A binder for this site on the DUF2795 domain-containing protein from Methanoculleus faced a problem of mixed chemistry. Charged side chains on the target's helices lay close to methionine, leucine and proline, so one antibody surface had to supply both countercharges and nonpolar packing. All structures and binding effects described here were inferred by computation, and none was observed experimentally.

The target sequence was: MEVIETALPTAMTNSRIHEYLREAPYPATRQALVDRARKTGAPGDILRALERLPERLYASPDAVIETIGMLV

The starting antibody Fv was: VH: QVHLQQSGAELMKPGASVKISCKATGYTFTKRIVEWVKQRPGHGLEWLGEIFAKFAYEHYNEKFKGKATFTTDTSSNTAYMQLSSLTSEDSAVYYCSRFVYIFFTDYWGQGTSVTVSS VL: DIVMTQATPSIPVTPGESVSISCRSNKSVVDSDGSFFLYWFLQRPGQSPRLLIFRASNRASGVPDRFSGSGSGTAFTLRISRVEAADVGIYFCLQTWQLPPTFGAGTKLELK

Predicted complex (target, then binder):
């Protein structure tokens, strides 16, 4: 049986994460995502998650959200 | 239910290499990280690093860079950790786990004892 | 690396007693939004570690309410009221504020 744990704290919902990252310069580096999220006031949970992502280019907010989901 | 099953105990000679396996069931393997932890008596727990299975991307604790190497085999839902150039400092119990972030649950393998003898 | 210090390596207890276990960090592990990145784990004899307290003060699923956590940005306490024999083991604190996440050396709770 495959169990997918998809529950996120309210601050980490997909819509909240998208809001903080919408204006990043895609395709974006990890650091650009961190910088953007910090400027938009993202909570520490989001900032810590972004800093832990693989060092690569992210094409969109959806790609970032999918990758954050791997930490759950 | 998430379950992490590790390979059995290893008795090794100095200078050799050992590869520990961690088979995952109960979740989509490529959608989660696997973390590795070292435990020696009297030294507590040390985080060795993690691997993002989807990307084959590893973060290592700098202290263990060059000592530990993480890989995965997504066809068998198995994570591996190789320890190279074994010394007595590598004698420990090693865990694969998934903890760190936000959801207040943790999953640990049963541990793999590695003993490096003279 | 953030150093986590558990100054007391072992505490002997009698069932029914209350005990406190301390953990200190050499750097703040609290975000500007007040979130604590501090966790407690219990490892019973012969078992893997398991989460006990997350975010300094919140009990993990299935953890009895006689376990409680508290603290500030660098000093944290785990309190166990009415200790039971099943509570013996090693208690570790963990910070996840910065990579690498780091554990304290552990505090062993043992029956007297």
């Amino acid at each position: 049986m495959e169990v997918i744990e998809t529950a996120l704290p309210t601050a980490m919902t997909n819509s909240r994460i998208h809001e903080y990252l919408r204006e990043a310069p895609y395709p974006a580096t990890r650091q650009a995502l961190v910088d953007r999220a910090r400027k938009t006031g993202a909570p520490g949970d989001i900032l810590r998650a972004l800093e832990r992502l693989p060092e690569r280019l992210y094409a969109s907010p959806d790609a970032v959200i999918e990758t954050i989901g791997m930490l759950v | 239910q998430v379950h992490l099953q590790q390979s059995g105990a290893e008795l090794m000679k100095p200078g050799a290499s050992v590869k520990i396996s961690c088979k995952a069931t109960g979740y989509t393997f490529t959608k989660r990280i696997v973390e590795w932890v070292k435990q020696r008596p009297g030294h507590g727990l040390e985080w060795l690093g993690e691997i993002f299975a989807k990307f084959a991307y590893e973060h290592y604790n700098e202290k263990f860079k060059g000592k530990a190497t993480f890989t995965t085999d997504t066809s068998s839902n198995t994570a591996y950790m190789q320890l190279s150039s074994l010394t007595s400092e590598d004698s420990a119990v090693y865990y694969c786990s998934r903890f760190v972030y936000i959801f207040f649950t943790d999953y640990w393998g049963q541990g793999t004892s590695v003993t490096v003898s003279s | 690396d953030i150093v986590m210090t558990q100054a007391t390596p072992s505490i002997p207890v009698t069932p029914g007693e209350s005990v406190s276990i301390s953990c200190r960090s050499n750097k703040s592990v609290v975000d500007s939004d007040g979130s604590f990145f501090l966790y407690w784990f219990l490892q019973r004899p012969g078992q893997s570690p398991r989460l006990l307290i997350f975010r300094a003060s919140n009990r993990a699923s299935g953890v009895p309410d006689r376990f409680s956590g508290s603290g500030s940005g660098t000093a944290f306490t785990l309190r166990i009221s009415r200790v039971e024999a099943a509570d013996v083991g090693i208690y570790f604190c963990l910070q996840t504020w910065q990579l690498p996440p780091t554990f304290g050396a552990g505090t062993k709770l043992e029956l007297k």

Residues were numbered sequentially along each chain, without an antibody numbering scheme. At the outset, heavy-chain Ile33, Phe52 and Phe55 gathered around target Met70, and the third heavy-chain loop lay against the target's terminal Val72. Heavy-chain Glu35 and Glu50 paired with target Arg52, while the light chain covered target Gly44, Asp45 and Arg48. Each mutant was built on, and compared with, the best design so far, called the parent sequence; its edits were carried forward only if it improved on that parent.

The first mutant, heavy-chain Tyr57 to Ser with Phe103 to Thr, was predicted to compromise affinity severely. Tyr57 had packed on target Pro54 and Glu55, and Phe103 on target Ala7, Leu8 and Val72. Small hydroxyl-bearing side chains probably could not cover the same surface, although the mutant had no reliable placement in which to check this.

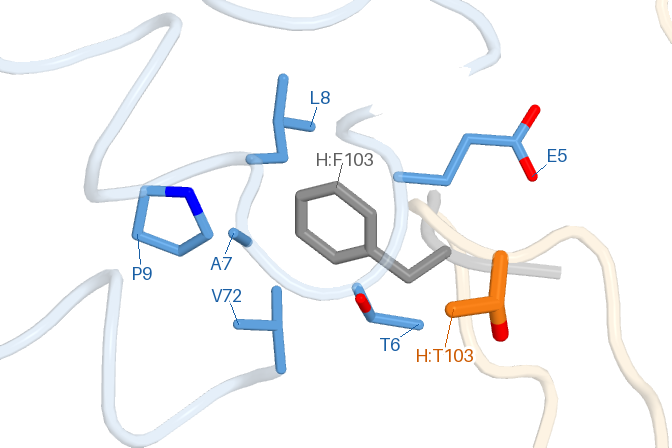
Heavy-chain Phe103 to Thr is shown near target Ala7, Leu8 and Val72, with the old side chain gray, the new one orange and target residues blue. Here and below, any dashes link polar atoms that lie close in one sampled model; the text goes by what most predictions agree on, which may be fewer bonds.

Introduced into the parent sequence, heavy-chain Phe55 to Tyr and Phe103 to Arg produced a large loss in predicted binding. Phe55 had rested against target Pro54, Arg56, Thr67 and Met70. An added hydroxyl there, or a charge in place of the nonpolar ring at 103, may have been costly to bury, but the new contacts could not be established.

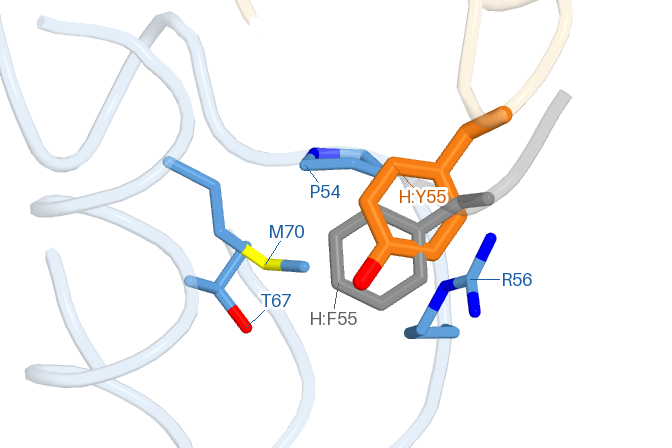
Heavy-chain Phe55 to Tyr is shown with target Pro54, Arg56, Thr67 and Met70.

With the parent sequence as the baseline, heavy-chain Lys31 to Tyr and Tyr101 to Leu sharply lowered computed affinity. Lys31 had only grazed target Gly69 and Met70, and Tyr101 had scarcely reached target Leu71. No dependable complex emerged, and such marginal contacts did not explain the loss.

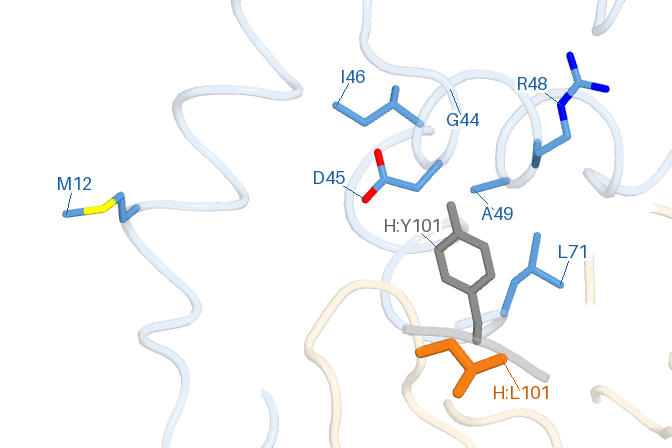
Heavy-chain Tyr101 to Leu is shown near target Arg48, Ala49 and Leu71.

Given heavy-chain Tyr57 to Ser and Ile102 to Phe, the antibody was expected to bind far worse. Ile102 had packed on target Met12 and Val72, and phenylalanine preserved its nonpolar character, whereas serine again removed the ring beside target Pro54. The recurrence cast suspicion on Ser57, though the binding geometry was unresolved and neither edit had been tested alone.

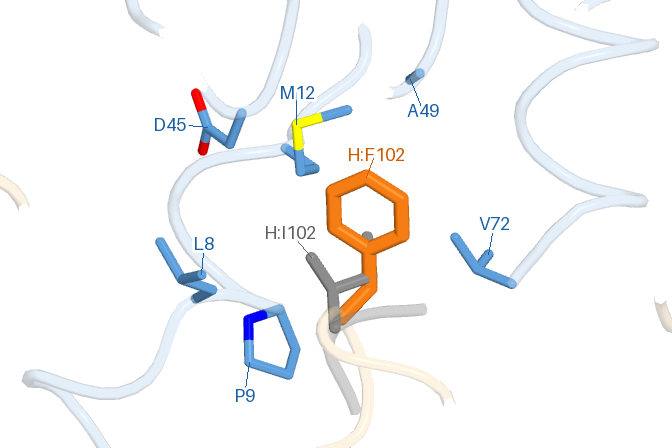
Heavy-chain Ile102 to Phe is shown among target Leu8, Pro9, Met12 and Val72.

When the mutant carrying heavy-chain Tyr27 to Trp and Thr28 to His was set against the parent sequence, its predicted binding was greatly inferior. Tyr27 had brushed target Val3, and Thr28 had made no persistent contact. The mutant could not be placed with confidence, and these sparse contacts offered no explanation.

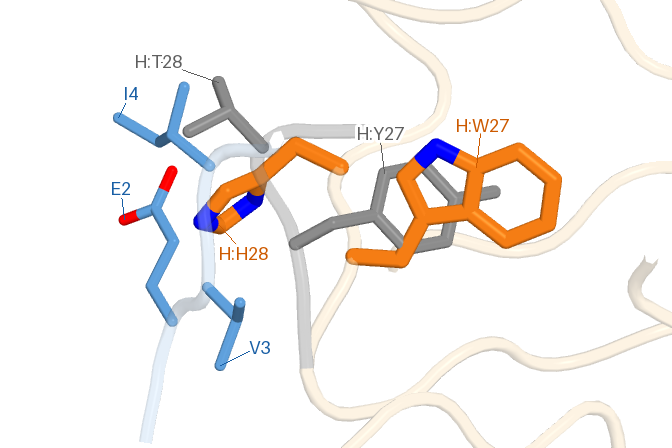
Heavy-chain Tyr27 to Trp and Thr28 to His are overlaid on the parent's pose, near target Glu2, Val3 and Ile4.

In the model, heavy-chain Tyr101 to Ile with light-chain Trp97 to Tyr appeared to leave the antibody better at binding. Where Tyr101 had hardly met the target, Ile101 packed on target Arg48, Ala49 and Arg52. A compact, branched side chain plausibly suited the alanine and the aliphatic stems of the arginines. Leucine had accompanied a loss here, but with a different partner edit, so the two isomers could not be compared directly.

Light-chain Tyr97 kept the packing on target Arg48 and added a hydrogen bond involving backbone at that residue. Nearby, heavy-chain Ile102 gained contact with target Ala49 and light-chain Asp31 packed on target Gly44, while heavy-chain Phe103 left target Leu8. Either edit could have contributed, and both entered the parent sequence.

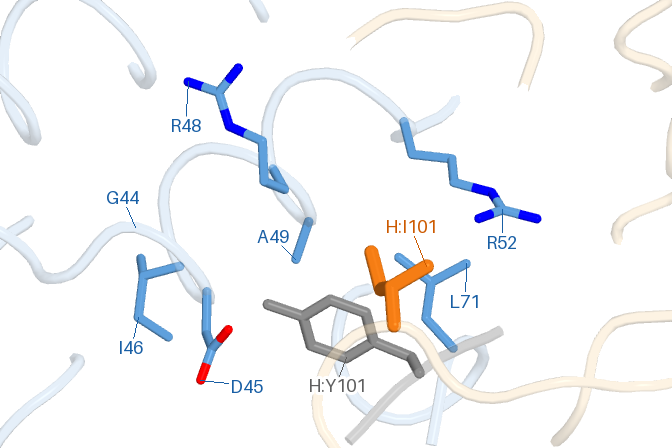
Heavy-chain Tyr101 to Ile is shown with target Arg48, Ala49, Arg52 and Leu71.

The combination of heavy-chain Gly26 to Ala and Glu35 to Val was predicted to weaken affinity greatly. Gly26 had no lasting target contact, but Glu35 had formed a salt bridge with target Arg52, which valine could not reproduce. Loss of that countercharge was the likelier cause, although no trustworthy pose was obtained and an effect of alanine on loop shape remained possible.

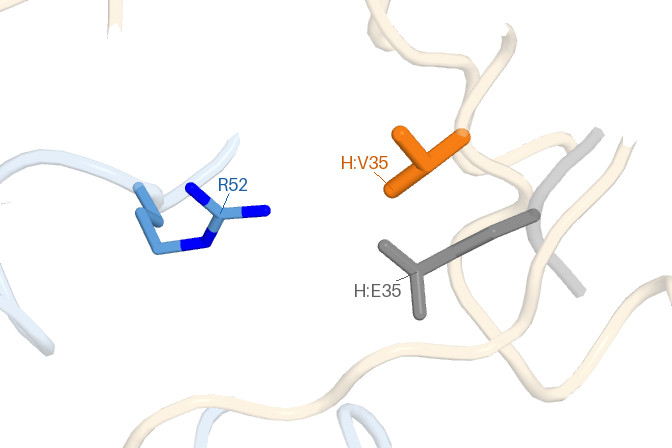
Heavy-chain Glu35 to Val is shown beside target Arg52.

Placed in the parent sequence, heavy-chain Lys31 to Arg and Val100 to Asn produced a gain in modelled binding. Their own contacts changed little: Arg31 still only skimmed target Gly69 and Met70, and Asn100 packed on target Val72 as valine had. However, heavy-chain Ile101 gained a backbone-to-backbone hydrogen bond with target Leu71, and heavy-chain Ile102 exchanged packing on target Ala49 for Val72. The benefit may therefore have come indirectly, through better seating of the loop. Both edits were retained.

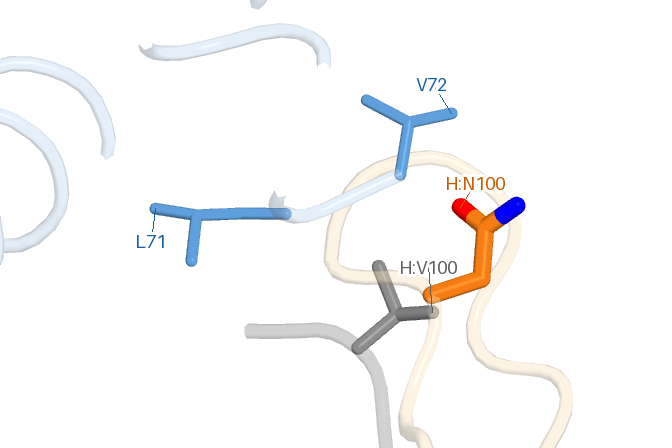
Heavy-chain Val100 to Asn is shown near target Leu71 and Val72, with the earlier binder overlaid on the new pose.

Relative to this new parent, heavy-chain Arg32 to Phe and Ile33 to Val lowered predicted affinity steeply. Arg32 had hydrogen-bonded to the backbone of target Val72, while Ile33 had packed on target Met70 and Leu71 and bonded to Met70 backbone to backbone. The mutant's pose was uncertain, but a phenyl ring cannot donate a hydrogen bond, and the shorter valine may have loosened the packing.

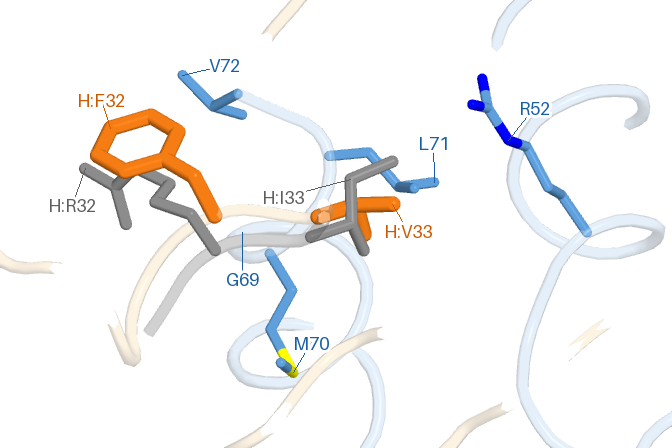
Heavy-chain Arg32 to Phe and Ile33 to Val are overlaid on the parent's pose, near target Met70, Leu71 and Val72.

With heavy-chain Phe55 to Trp and Phe103 to Asp, the antibody was expected to bind much worse, and no convincing complex formed in the model. The larger indole may have fitted poorly among target Pro54, Arg56, Thr67 and Met70. Phe103 no longer touched the target steadily, so any harm from aspartate may have come through its charge or the loop's structure. As before, the two positions had changed together and could not be separated.

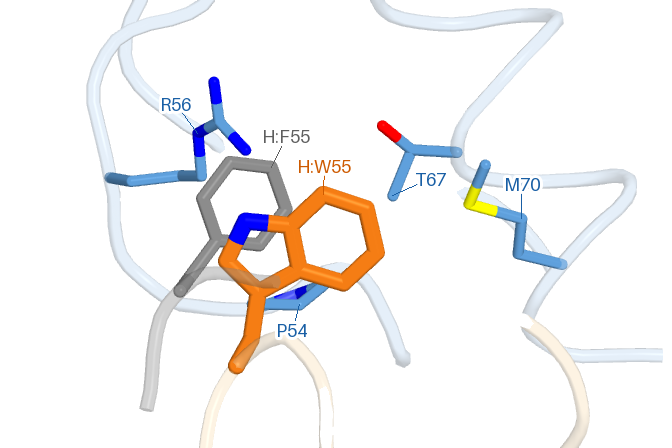
Heavy-chain Phe55 to Trp is shown with target Pro54, Arg56, Thr67 and Met70.

Set against the parent sequence, the mutant with heavy-chain Ile102 to Phe and light-chain Arg55 to Lys showed superior predicted binding. Phe102 kept the contacts with target Met12 and Val72 and extended to Leu8 and Pro9, a nonpolar patch apparently broad enough for a ring. Lys55 preserved the salt bridge with target Asp45.

The pose also shifted. Heavy-chain Arg31 now paired with target Glu66 and packed on target Met70, and heavy-chain Arg32 hydrogen-bonded to the Met70 backbone. Heavy-chain Ile33 lost its hold on Met70, and heavy-chain Glu50 lost packing on target Arg52 while keeping its salt bridge. Both edits were carried forward, with neither's share isolated. Phe102 had earlier accompanied a large loss, which now pointed more strongly to Ser57, though the background had also changed.

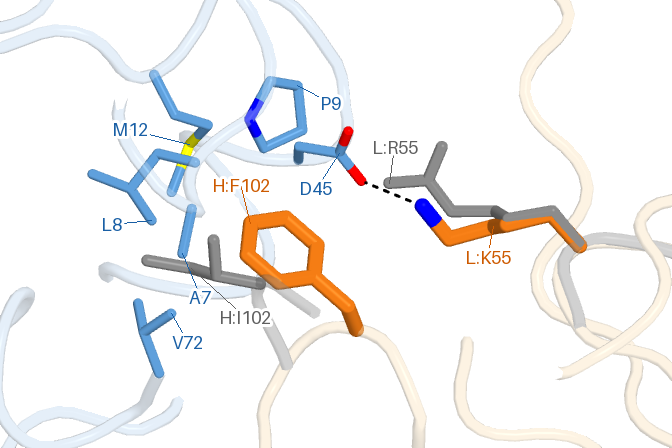
Heavy-chain Ile102 to Phe and light-chain Arg55 to Lys are shown with target Leu8, Pro9, Met12, Asp45 and Val72, with the earlier binder overlaid on the new pose.

In the model, heavy-chain Phe99 to Gln with light-chain Asp31 to Tyr left the antibody far worse at binding, without a well-defined pose. Phe99 had packed on target Arg52 and Leu71, and Asp31 had lain against target Gly44 while forming a salt bridge with target Arg48. The edits thus removed a nonpolar ring and a countercharge, either of which might have mattered.

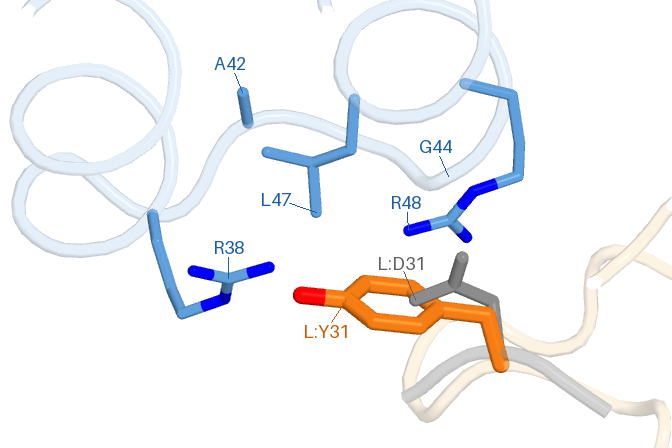
Light-chain Asp31 to Tyr is overlaid on the parent's pose, near target Gly44, Leu47 and Arg48.

The pairing of heavy-chain Ile101 to Glu and light-chain Asp33 to Leu severely compromised computed affinity. Ile101 had packed on target Ala49 and Leu71, an unpromising setting for a carboxylate despite the nearby arginines. Asp33 had touched target Pro43 and hydrogen-bonded to the backbone of Gly44, which a leucine side chain cannot do. Both mismatches were plausible, but no reliable structure was available to confirm them.

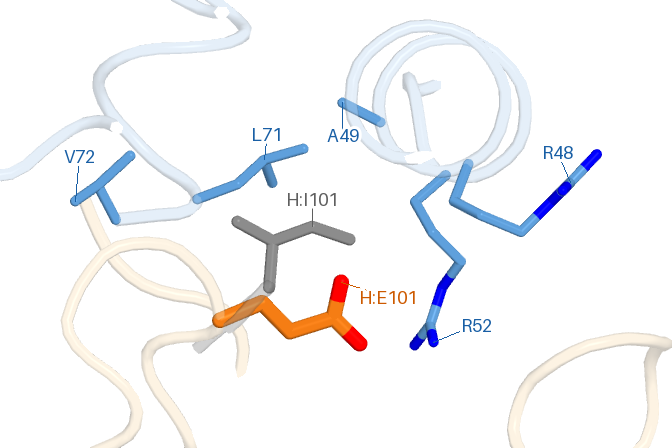
Heavy-chain Ile101 to Glu is overlaid on the parent's pose, near target Arg48, Ala49, Arg52 and Leu71.

Introduced into the parent sequence, heavy-chain Glu35 to Leu and Phe52 to Trp produced a loss in predicted binding. Trp52 kept phenylalanine's contacts with target Pro54 and Met70 and spread onto target Arg52, Leu53, Thr67 and Leu71. Leu35, however, gave up the salt bridge and only grazed Arg52. Heavy-chain Arg31 also lost its pairing with target Glu66, and light-chain Leu99 its packing on target Arg52. Wider packing apparently did not repay the lost charge interactions, in keeping with the Val35 result, although tryptophan itself may have disturbed the fit.

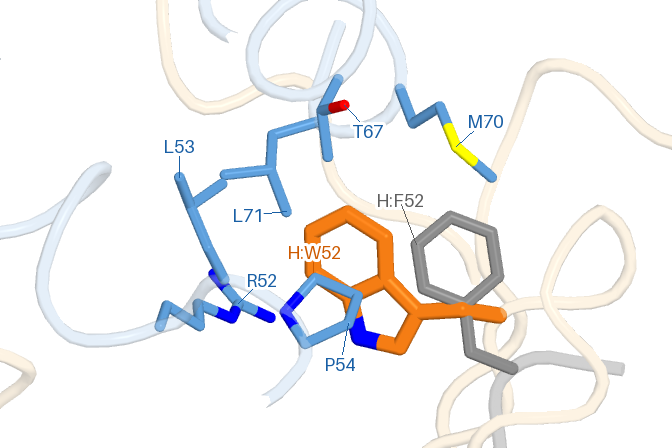
Heavy-chain Phe52 to Trp is shown among target Arg52, Pro54, Met70 and Leu71.

Against the same baseline, heavy-chain Tyr57 to Arg and Phe99 to Gln markedly lowered predicted affinity, and the placement became unreliable. Tyr57 by then hydrogen-bonded to target Arg30 as well as packing on target Pro54 and Glu55. Arginine, like serine, lacked its ring, and might also have been repelled by Arg30. Gln99 again removed the ring against target Arg52 and Leu71, so either edit could have been responsible.

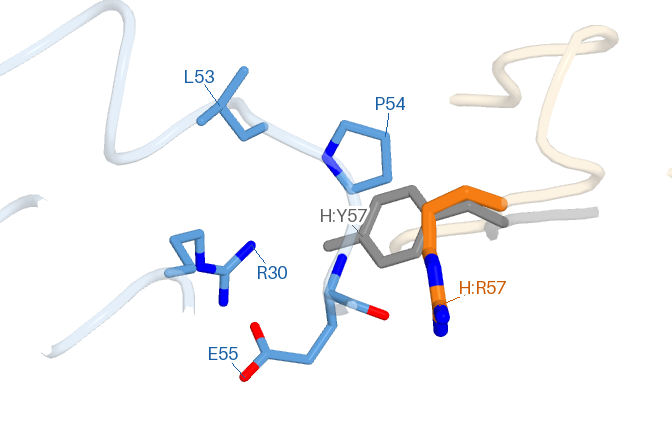
Heavy-chain Tyr57 to Arg is overlaid on the parent's pose, near target Arg30, Pro54 and Glu55.

Given heavy-chain Arg32 to Tyr and Ile101 to Val, the antibody was expected to bind far worse. Tyrosine may have been unable to reproduce arginine's hydrogen bond to the backbone of target Met70, echoing the earlier aromatic edit at 32. Valine could in principle keep the backbone bond to target Leu71 but offered less surface to Ala49 and Leu71. The mutant's actual contacts remained undetermined.

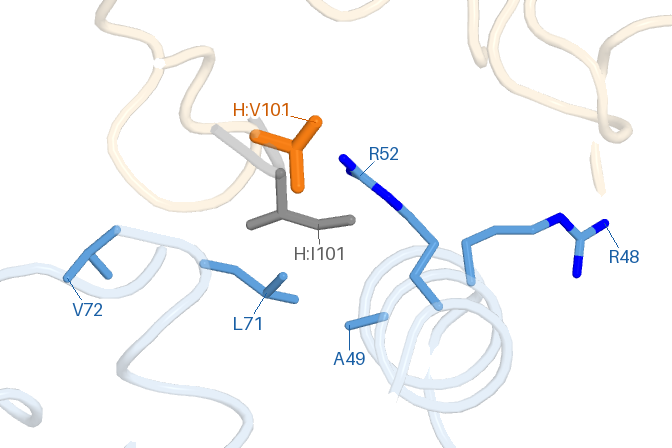
Heavy-chain Ile101 to Val is shown with target Arg48, Ala49, Arg52 and Leu71.

Compared with the parent sequence, the mutant bearing heavy-chain Ile33 to Tyr and Ile101 to Val was greatly inferior in predicted binding and had no settled pose. Both isoleucines had packed on target Leu71. Enlarging one and shortening the other probably spoiled that fit, although Val101 had never been examined alone.

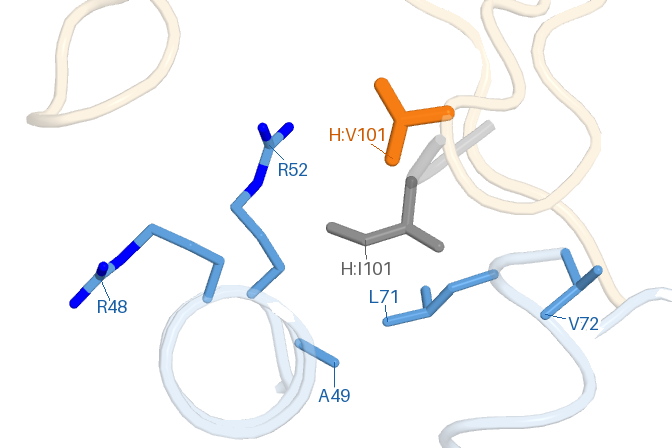
Heavy-chain Ile101 to Val is overlaid on the parent's pose, near target Ala49, Arg52 and Leu71.

The best design overall therefore carried heavy-chain Lys31 to Arg, Val100 to Asn, Tyr101 to Ile and Ile102 to Phe, with light-chain Arg55 to Lys and Trp97 to Tyr. It was predicted to bind far better than the starting antibody, through a confidently modelled interface.

Its sequence was: VH: QVHLQQSGAELMKPGASVKISCKATGYTFTRRIVEWVKQRPGHGLEWLGEIFAKFAYEHYNEKFKGKATFTTDTSSNTAYMQLSSLTSEDSAVYYCSRFNIFFFTDYWGQGTSVTVSS VL: DIVMTQATPSIPVTPGESVSISCRSNKSVVDSDGSFFLYWFLQRPGQSPRLLIFKASNRASGVPDRFSGSGSGTAFTLRISRVEAADVGIYFCLQTYQLPPTFGAGTKLELK

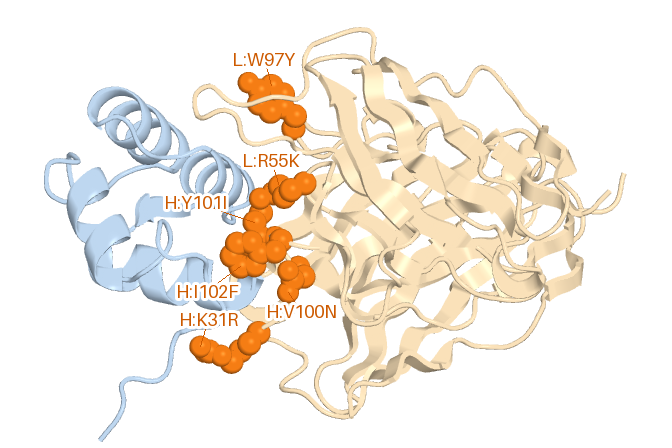
The final complex is shown with the target pale blue, the binder pale orange and the side chains that differ from the start as orange spheres.

Taken together, the predictions favored closely fitted nonpolar side chains around the end of the target chain: heavy-chain Ile33 and Ile101 on target Leu71, and heavy-chain Phe102 across target Leu8, Pro9, Met12 and Val72. They also favored aromatic rings at heavy-chain 52, 55 and 57 around target Pro54, and at heavy-chain 99 and light-chain 97 against target Arg52 and Arg48, respectively. Around this packing, the preferred design matched charges, with heavy-chain Glu35 and Glu50 on target Arg52, light-chain Asp31 on target Arg48, light-chain Lys55 on target Asp45 and heavy-chain Arg31 on target Glu66. Heavy-chain Arg32 and light-chain Asp33 supplied hydrogen bonds to the target backbone.

The predictions disfavored replacing those acidic or hydrogen-bonding residues with hydrophobic or aromatic ones, removing the rings at heavy-chain 57, 99 or 103, enlarging heavy-chain Phe55, and shortening or charging heavy-chain Ile101. Because every edit was tested with a partner, these preferences remained inferences from pairs.